Fitting an antibody to the surface of a response regulator

The surface this antibody covers combines helices, strands and loops, with hydrophobic side chains lying among charged ones. It belongs to a response regulator transcription factor from Cyanophyceae, and the sequence may represent just one domain.

Target sequence: MNKILVIEDEPIIRKNLLTLLRAEGFETISSDNGSSGVKLAQNQQPDLIICDIIIPQLDGYGVLKTLQQHPITAAIPFIFLSSKADWSDWRMGMRLGADDYLIKPVKREELLDA

The binder is an antibody Fv, numbered sequentially along each chain.

Starting design: VH: QVQLQESGPGLVKPSETLSLTCTVSGGSISSGRTEWGWIRQPPGKGLEWIGSIFIEGGTDYNPSLKSRVTISVDTSKNQFSLKMNSMTAADTAVYYCARRPRLSILGLRRKHSSRRWYWGQGTLVTVSS VL: QSALTQPPSVSGAPGQRVAISCTGSSANIGAFNRVHWYQQLPRTAPKLLIYGNSVRPSGVPDRFSGSQSGTSASLVITGLQPEDEADYFCQSHDESLGIRVFGTGTKVTVL

The two are predicted to dock like this:
């Protein structure tokens, strides 16, 4: 079963995303800040990380860069969340090596888009 | 499966404008957040990213080329294009179109990651005075 | 840095080990941007060989391995085969220039 780590500080947004992912058959783990999110990624090695850009203790860009330093976590697919449809955030994320970028609220159809 | 095919002239005179088109088949260019890019390779040398276009996000260009380059998309023809002004002999290269597909979260169940560039066959463009 | 530095060529006999260096800067590999490797056979488009510094896609033999340290990356081919004769390019992202930066390329010759 694929395991997804969600790093999102807003409790309602986090719960809704976890519920959506669980309904699609994924195992989920979550964190409300960047620092504990990094520890979870290192310790539990999820198959995908979905991480909000603006979060406390280590922002989403910092999470991505920290995970890229270690071989075990560097290859984990990484998707940014943003509340903004601002393509400057998208360009920054892609420049740092993120795999994708999603706008909140995340729709099931966006998850299925392949 | 999605396939990419470059088309355009093989010969361009100095100072003229290069126009290349990439035809996408086996899938839709309109899919969200796929990176549609142009990359070139001078004969016997390394690769240089020229720029990319995202359907919903606009363009991102190599700053060294940005003043001469336009990348555009025609969704009705399922094509994207490269236009490069003021060509010189230094621009002689094989030009590749390429795509980097969006990561599908549900696709994780199939253990396939779309994290790589998929390349067209390339087209040689010679700039000759 | 508009290109990652690679040796122009390396060679080895069948069965030998060759290594290809990819040297960047603090703006790319040294900023922990992932390094990818492409194999380009003569007159063909590049094909992904290694991604995320060290991960082999399905279908790539385990004699290919990648690593990253500091501002540099390395591709190692063990048990060199005649079909490994190709050009090899590293690729990363440069945060200072805002580009997808490629290496200068290394021709591997099998003796």

All structures here are computer models, and all effects on binding are predicted from them rather than measured. Each variant is made from, and compared with, the best design so far, called the reference. At first this is the starting design, which has no reliable placement on the target, so its contacts are unknown.

We begin with heavy-chain L103R in CDR-H3 and light-chain F32I and R34K in CDR-L1. As far as predicted binding goes, the combination is detrimental. Its placement is also uncertain, so no contact explains the result.

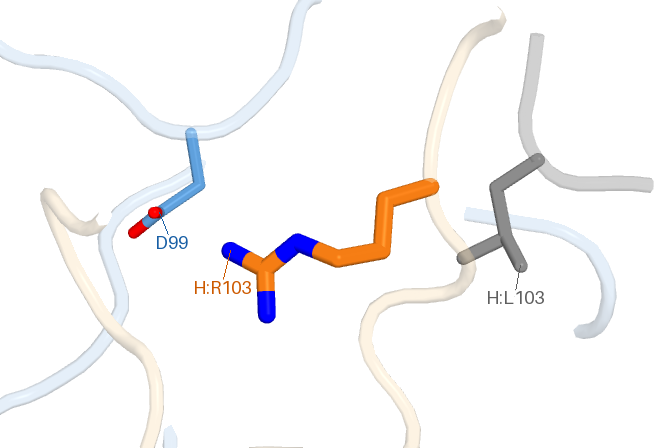
Heavy-chain L103R, with the old binder laid onto the new pose, showing the old side chain in gray, the new one in orange and target D99 in blue. In every panel, a dashed line is a polar contact in that particular model; the text goes by what most predictions agree on, which may be fewer bonds.

The next variant replaces charged residues with tyrosines: heavy-chain R102Y in CDR-H3 and light-chain E95Y in CDR-L3. The pair seems to hurt modelled binding, and there is no dependable structure to say why.

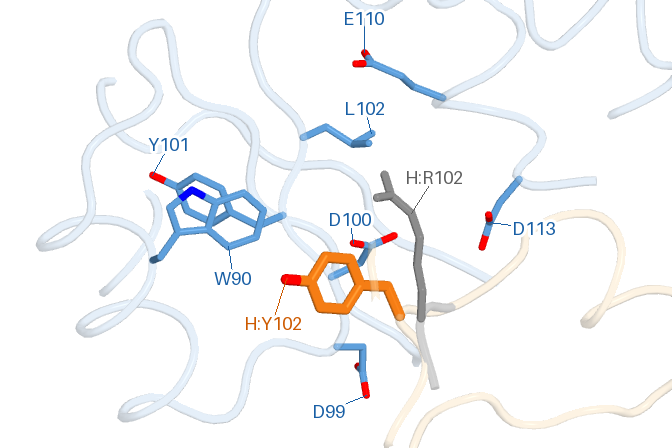
Heavy-chain R102Y among target residues including D99, D100, Y101 and D113.

Now take heavy-chain S31D in CDR-H1 and L108D in CDR-H3, with light-chain G98N in CDR-L3. With these edits, predicted binding suffers. The pose remains unsettled, so we cannot single out the added negative charge.

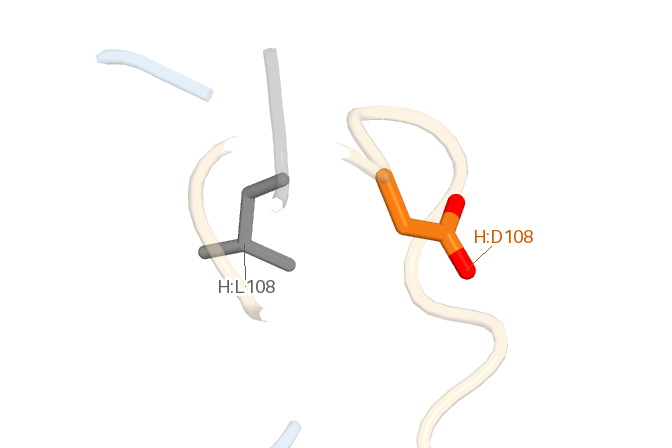
Heavy-chain L108D, with the old binder laid onto the new pose and no target residue close enough to draw.

Heavy-chain L103R returns, this time with light-chain R34Q. Computed against the reference, the outcome is negative for binding. Again there are no trustworthy contacts, and neither variant containing L103R isolates its effect.

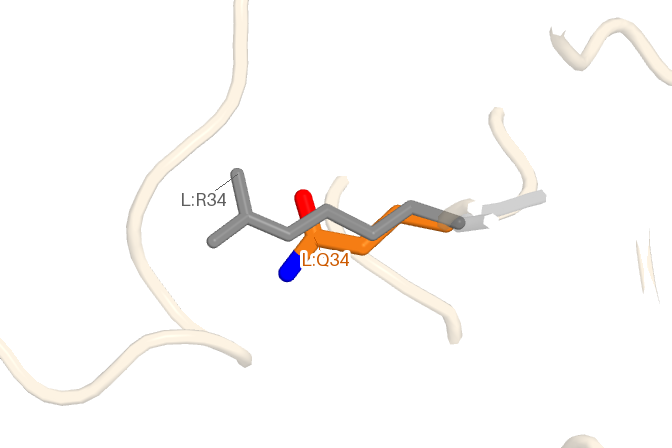
Light-chain R34Q, with the old binder laid onto the new pose and no target residue within drawing range.

Heavy-chain L108I keeps a hydrophobic side chain and shifts its branch point. When it comes to this edit, predicted binding stays about where it was. The placement is still unresolved, and the starting design remains the reference.

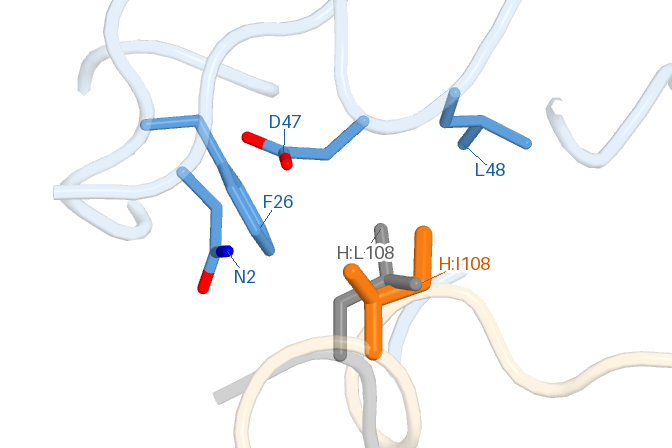
Heavy-chain L108I beside target N2, F26, D47 and L48.

Next, heavy-chain L108I is joined by heavy-chain G57L in CDR-H2 and light-chain F32S. Modelled binding after these edits improves, and this variant becomes the reference. A credible pose now appears. Heavy-chain L57 rests against target W90, heavy-chain I108 meets target N2 and L48, and light-chain S32 lies against target Q68, hydrogen-bonding to its backbone. Leucine plausibly offers the tryptophan a nonpolar surface that glycine lacks, while serine suits a polar contact, but no single edit can take the credit.

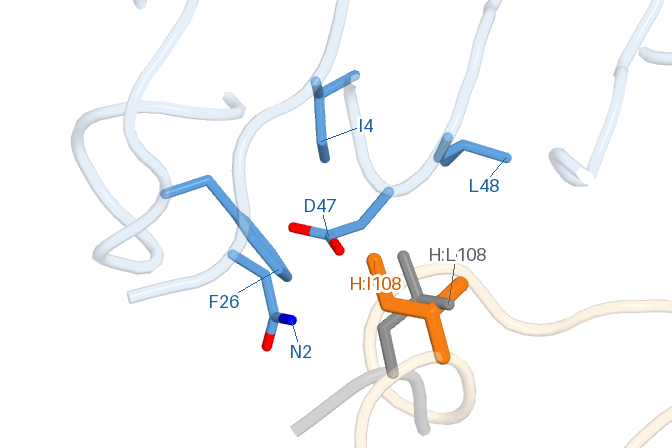
Heavy-chain L108I with target N2, I4, F26, D47 and L48.

Heavy-chain R102Y is now tried alone, replacing an arginine that forms a salt bridge with target D100. For binding the target, the edit is predicted to be detrimental. The pose becomes uncertain, probably because neutral tyrosine cannot replace the charge pairing with aspartate.

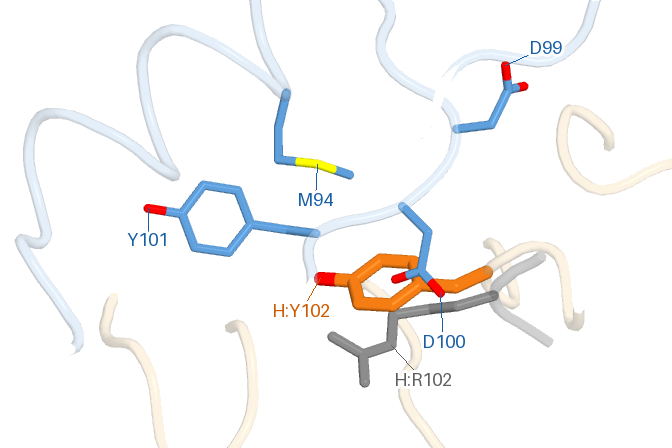
Heavy-chain R102Y near target M94, D99, D100 and Y101.

Light-chain R34S replaces an arginine that forms a salt bridge with target D99 and hydrogen-bonds to the target backbone at A74 and I76. The edit seems to help computed binding and is carried forward. Light-chain S34 touches and hydrogen-bonds to target Q68, which light-chain S32 releases. Heavy-chain R33 gains a bond to the backbone of target Y101, heavy-chain R102 reaches target M94, and heavy-chain L103 shifts from target I79 to P77. The smaller side chain may let the neighbouring loops settle more favorably.

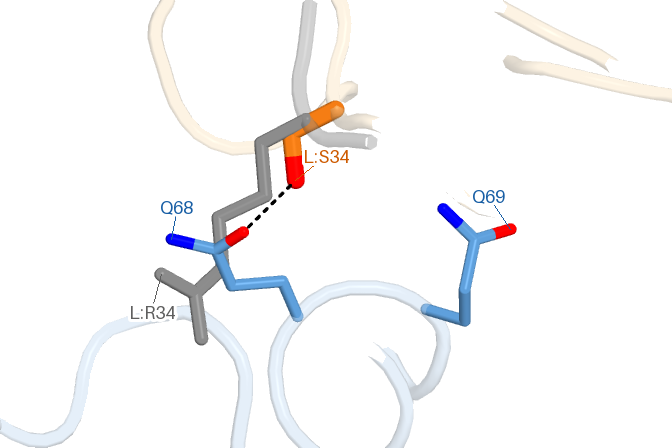
Light-chain R34S beside target Q68 and Q69, with the old binder laid onto the new pose.

Consider heavy-chain L106G and R115V, both in CDR-H3. The leucine only grazes target L112, while the arginine pairs with target D99 and hydrogen-bonds to the target backbone at A74 and I76. Here predicted binding suffers badly, and no reliable pose remains. Valine can make none of those polar side-chain bonds, a likely cause, although glycine may also loosen the loop.

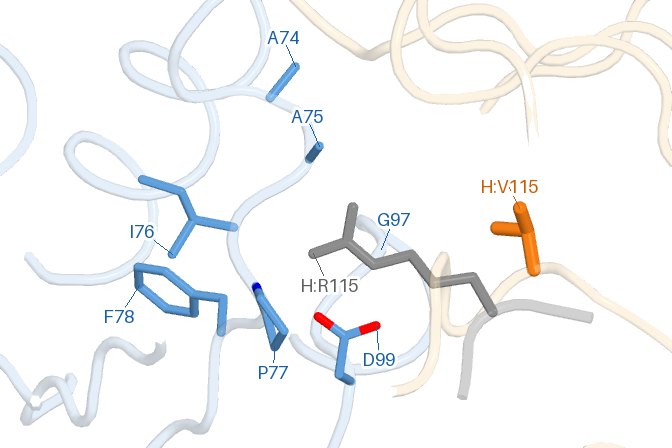
Heavy-chain R115V with target residues including A74, I76 and D99.

Another variant combines heavy-chain R102Y and L106Y with the light-chain framework edit Y51W. In the reference, the arginine lies against target M94, D99 and D100, forming a salt bridge with the last. The leucine brushes target L112, and the tyrosine brushes target A75. The computed outcome is strongly negative for binding, and the placement is doubtful. This agrees with R102Y alone, and the larger rings elsewhere may add to the cost.

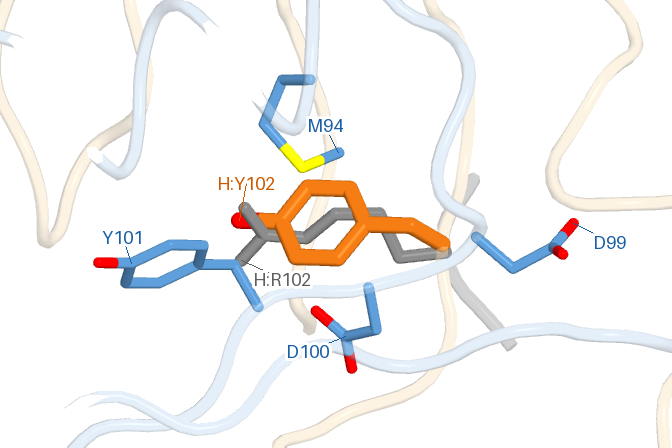
Heavy-chain R102Y near target M94, D99, D100 and Y101, with the variant laid onto the earlier design's pose.

Heavy-chain R33N, L57F and R115G touch each heavy-chain CDR. R33 pairs with target D100 and bonds to the backbone of target Y101, L57 sits against target W90 and Y101, and R115 holds target D99 and the nearby backbone. With this set, binding is expected to get much worse. No new contacts can be trusted. Removing arginines from both aspartates is a plausible reason, and the phenylalanine's effect cannot be separated out.

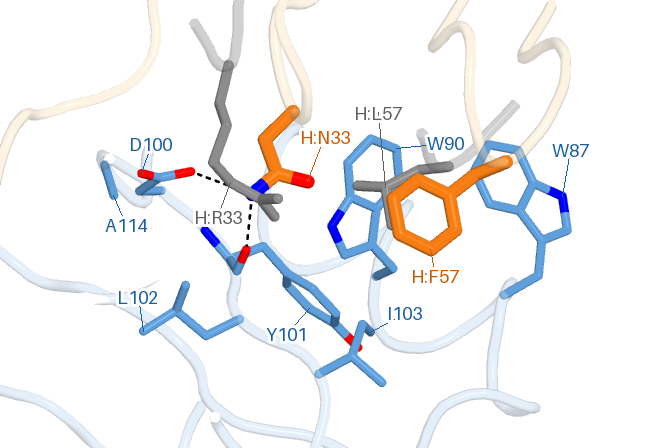
Heavy-chain R33N and L57F with target residues including W87, W90, D100 and Y101.

Next come heavy-chain L103Q and R109K in CDR-H3. The leucine touches target P77 and shares a backbone-to-backbone hydrogen bond with target D99. The arginine leans on target F26 and bonds to the backbone of target E24. Predicted binding after these edits improves, and both enter the reference. Heavy-chain Q103 keeps the leucine's contacts, while heavy-chain K109 only skims target N2. Heavy-chain I105 gains contact with target I79, and light-chain V55 loses contact with target A75. The loop may seat better, but the contacts do not clearly explain the gain.

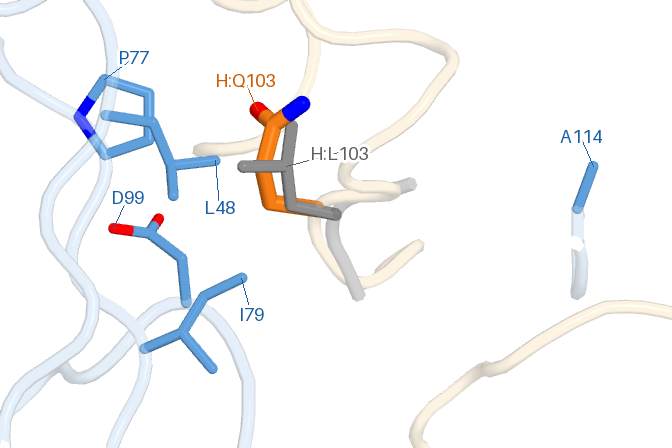
Heavy-chain L103Q among target L48, P77, I79, D99 and A114.

Now combine heavy-chain K111E with light-chain A31G and G98E. The lysine, in CDR-H3, has no steady partner on the target. The alanine, in CDR-L1, grazes target K65, and the backbone of light-chain G98 bonds to target R95. As far as modelled binding goes, the set is beneficial, and it is kept. Light-chain G31 bonds through its backbone to target K65, light-chain E98 hardly reaches target R95, and heavy-chain E111 remains unengaged. Heavy-chain R33 and E56 add packing and a hydrogen bond, respectively, at target Y101, and heavy-chain R100 bonds to the backbone of target M94. Heavy-chain D60 loses its packing against target W90 and its salt bridge with target R91. Much of the benefit may therefore be indirect.

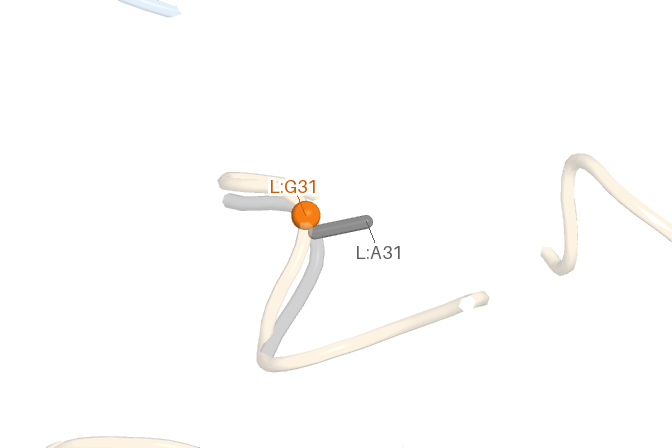
Light-chain A31G, with no target residue near enough to draw.

Take heavy-chain L57T, E111G and S113I. The leucine rests on target W90 and Y101, while the other residues, in CDR-H3, make no lasting target contact. These edits seem to hurt predicted binding. Yet heavy-chain T57 touches target W87, W90 and Y101, hydrogen-bonding to the last, and heavy-chain I113 meets target P77. Heavy-chain I105 and K109 gain contacts too. However, heavy-chain R102 loses a salt bridge with target D113, and heavy-chain I108 leaves target I4. Those losses, or the smaller nonpolar surface of threonine, may outweigh the additions.

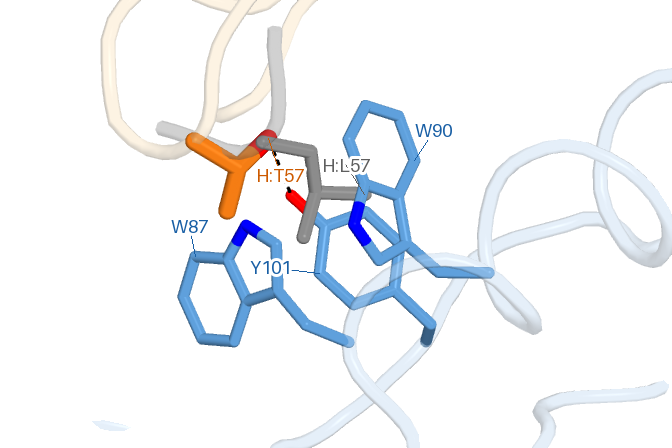
Heavy-chain L57T against target W87, W90 and Y101.

Heavy-chain L57T is also tried with light-chain N33L and E98G. The leucine has the same aromatic partners as before. The asparagine, in CDR-L1, lightly touches target K65, Q69 and L96, and the glutamate grazes target R95. With this combination, computed binding suffers greatly. Heavy-chain T57 repeats its contacts, light-chain L33 skims target K65 and L96, light-chain G98 regains its backbone bond to target R95, and heavy-chain I108 reaches target F26. Hydrogen bonds disappear between heavy-chain E56 and target Y101, light-chain G31 and target K65, and light-chain H93 and target R95. That may explain the decline, and L57T is suspect, though never tested alone.

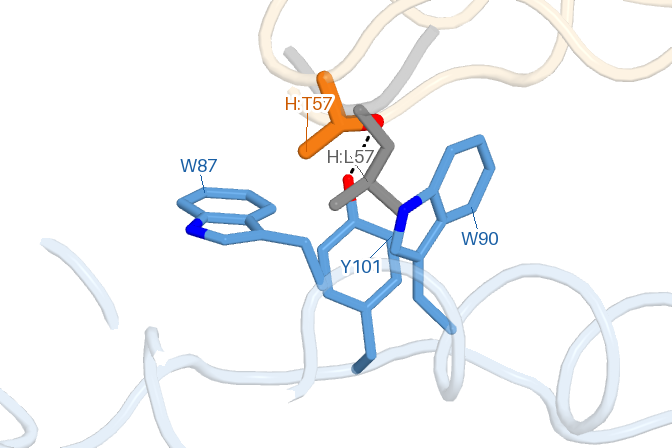
Heavy-chain L57T in this variant, with target W87, W90 and Y101.

The best design overall carries heavy-chain G57L, L103Q, L108I, R109K and K111E with light-chain A31G, F32S, R34S and G98E. It is predicted to bind far better than the start, with moderate confidence in the modelled interface.

Final design: VH: QVQLQESGPGLVKPSETLSLTCTVSGGSISSGRTEWGWIRQPPGKGLEWIGSIFIELGTDYNPSLKSRVTISVDTSKNQFSLKMNSMTAADTAVYYCARRPRQSILGIKREHSSRRWYWGQGTLVTVSS VL: QSALTQPPSVSGAPGQRVAISCTGSSANIGGSNSVHWYQQLPRTAPKLLIYGNSVRPSGVPDRFSGSQSGTSASLVITGLQPEDEADYFCQSHDESLEIRVFGTGTKVTVL

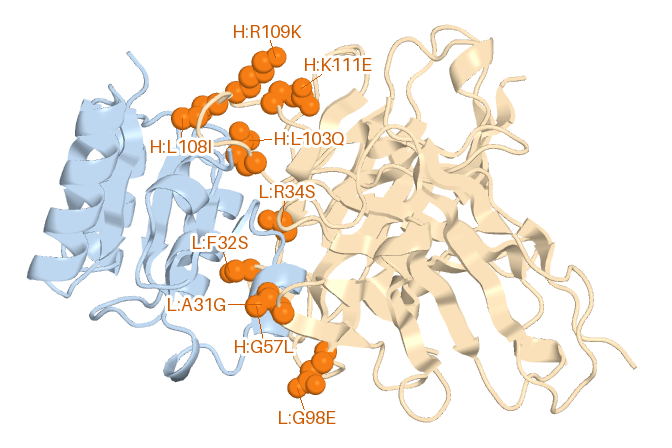
The whole final complex, with the target pale blue, the binder pale orange and side chains that differ from the start as orange spheres.

What does this target want from a binder? The predictions favor arginines at heavy-chain 33, 102 and 115, facing the target's acidic D99, D100 and D113, with the most direct evidence at heavy-chain 102. They favor aliphatic side chains on nonpolar patches: heavy-chain L57 on target W90 and Y101, and heavy-chain I105 and I108 around target I4, F26, L48 and I79. In CDR-L1 they favor small residues near target K65, Q68 and Q69, most clearly serine at light-chain 34.

The predictions argue against removing those heavy-chain arginines and, more tentatively, against threonine at heavy-chain 57. They also warn against judging an edit only by its own contacts, since a local gain can come with losses elsewhere in the interface.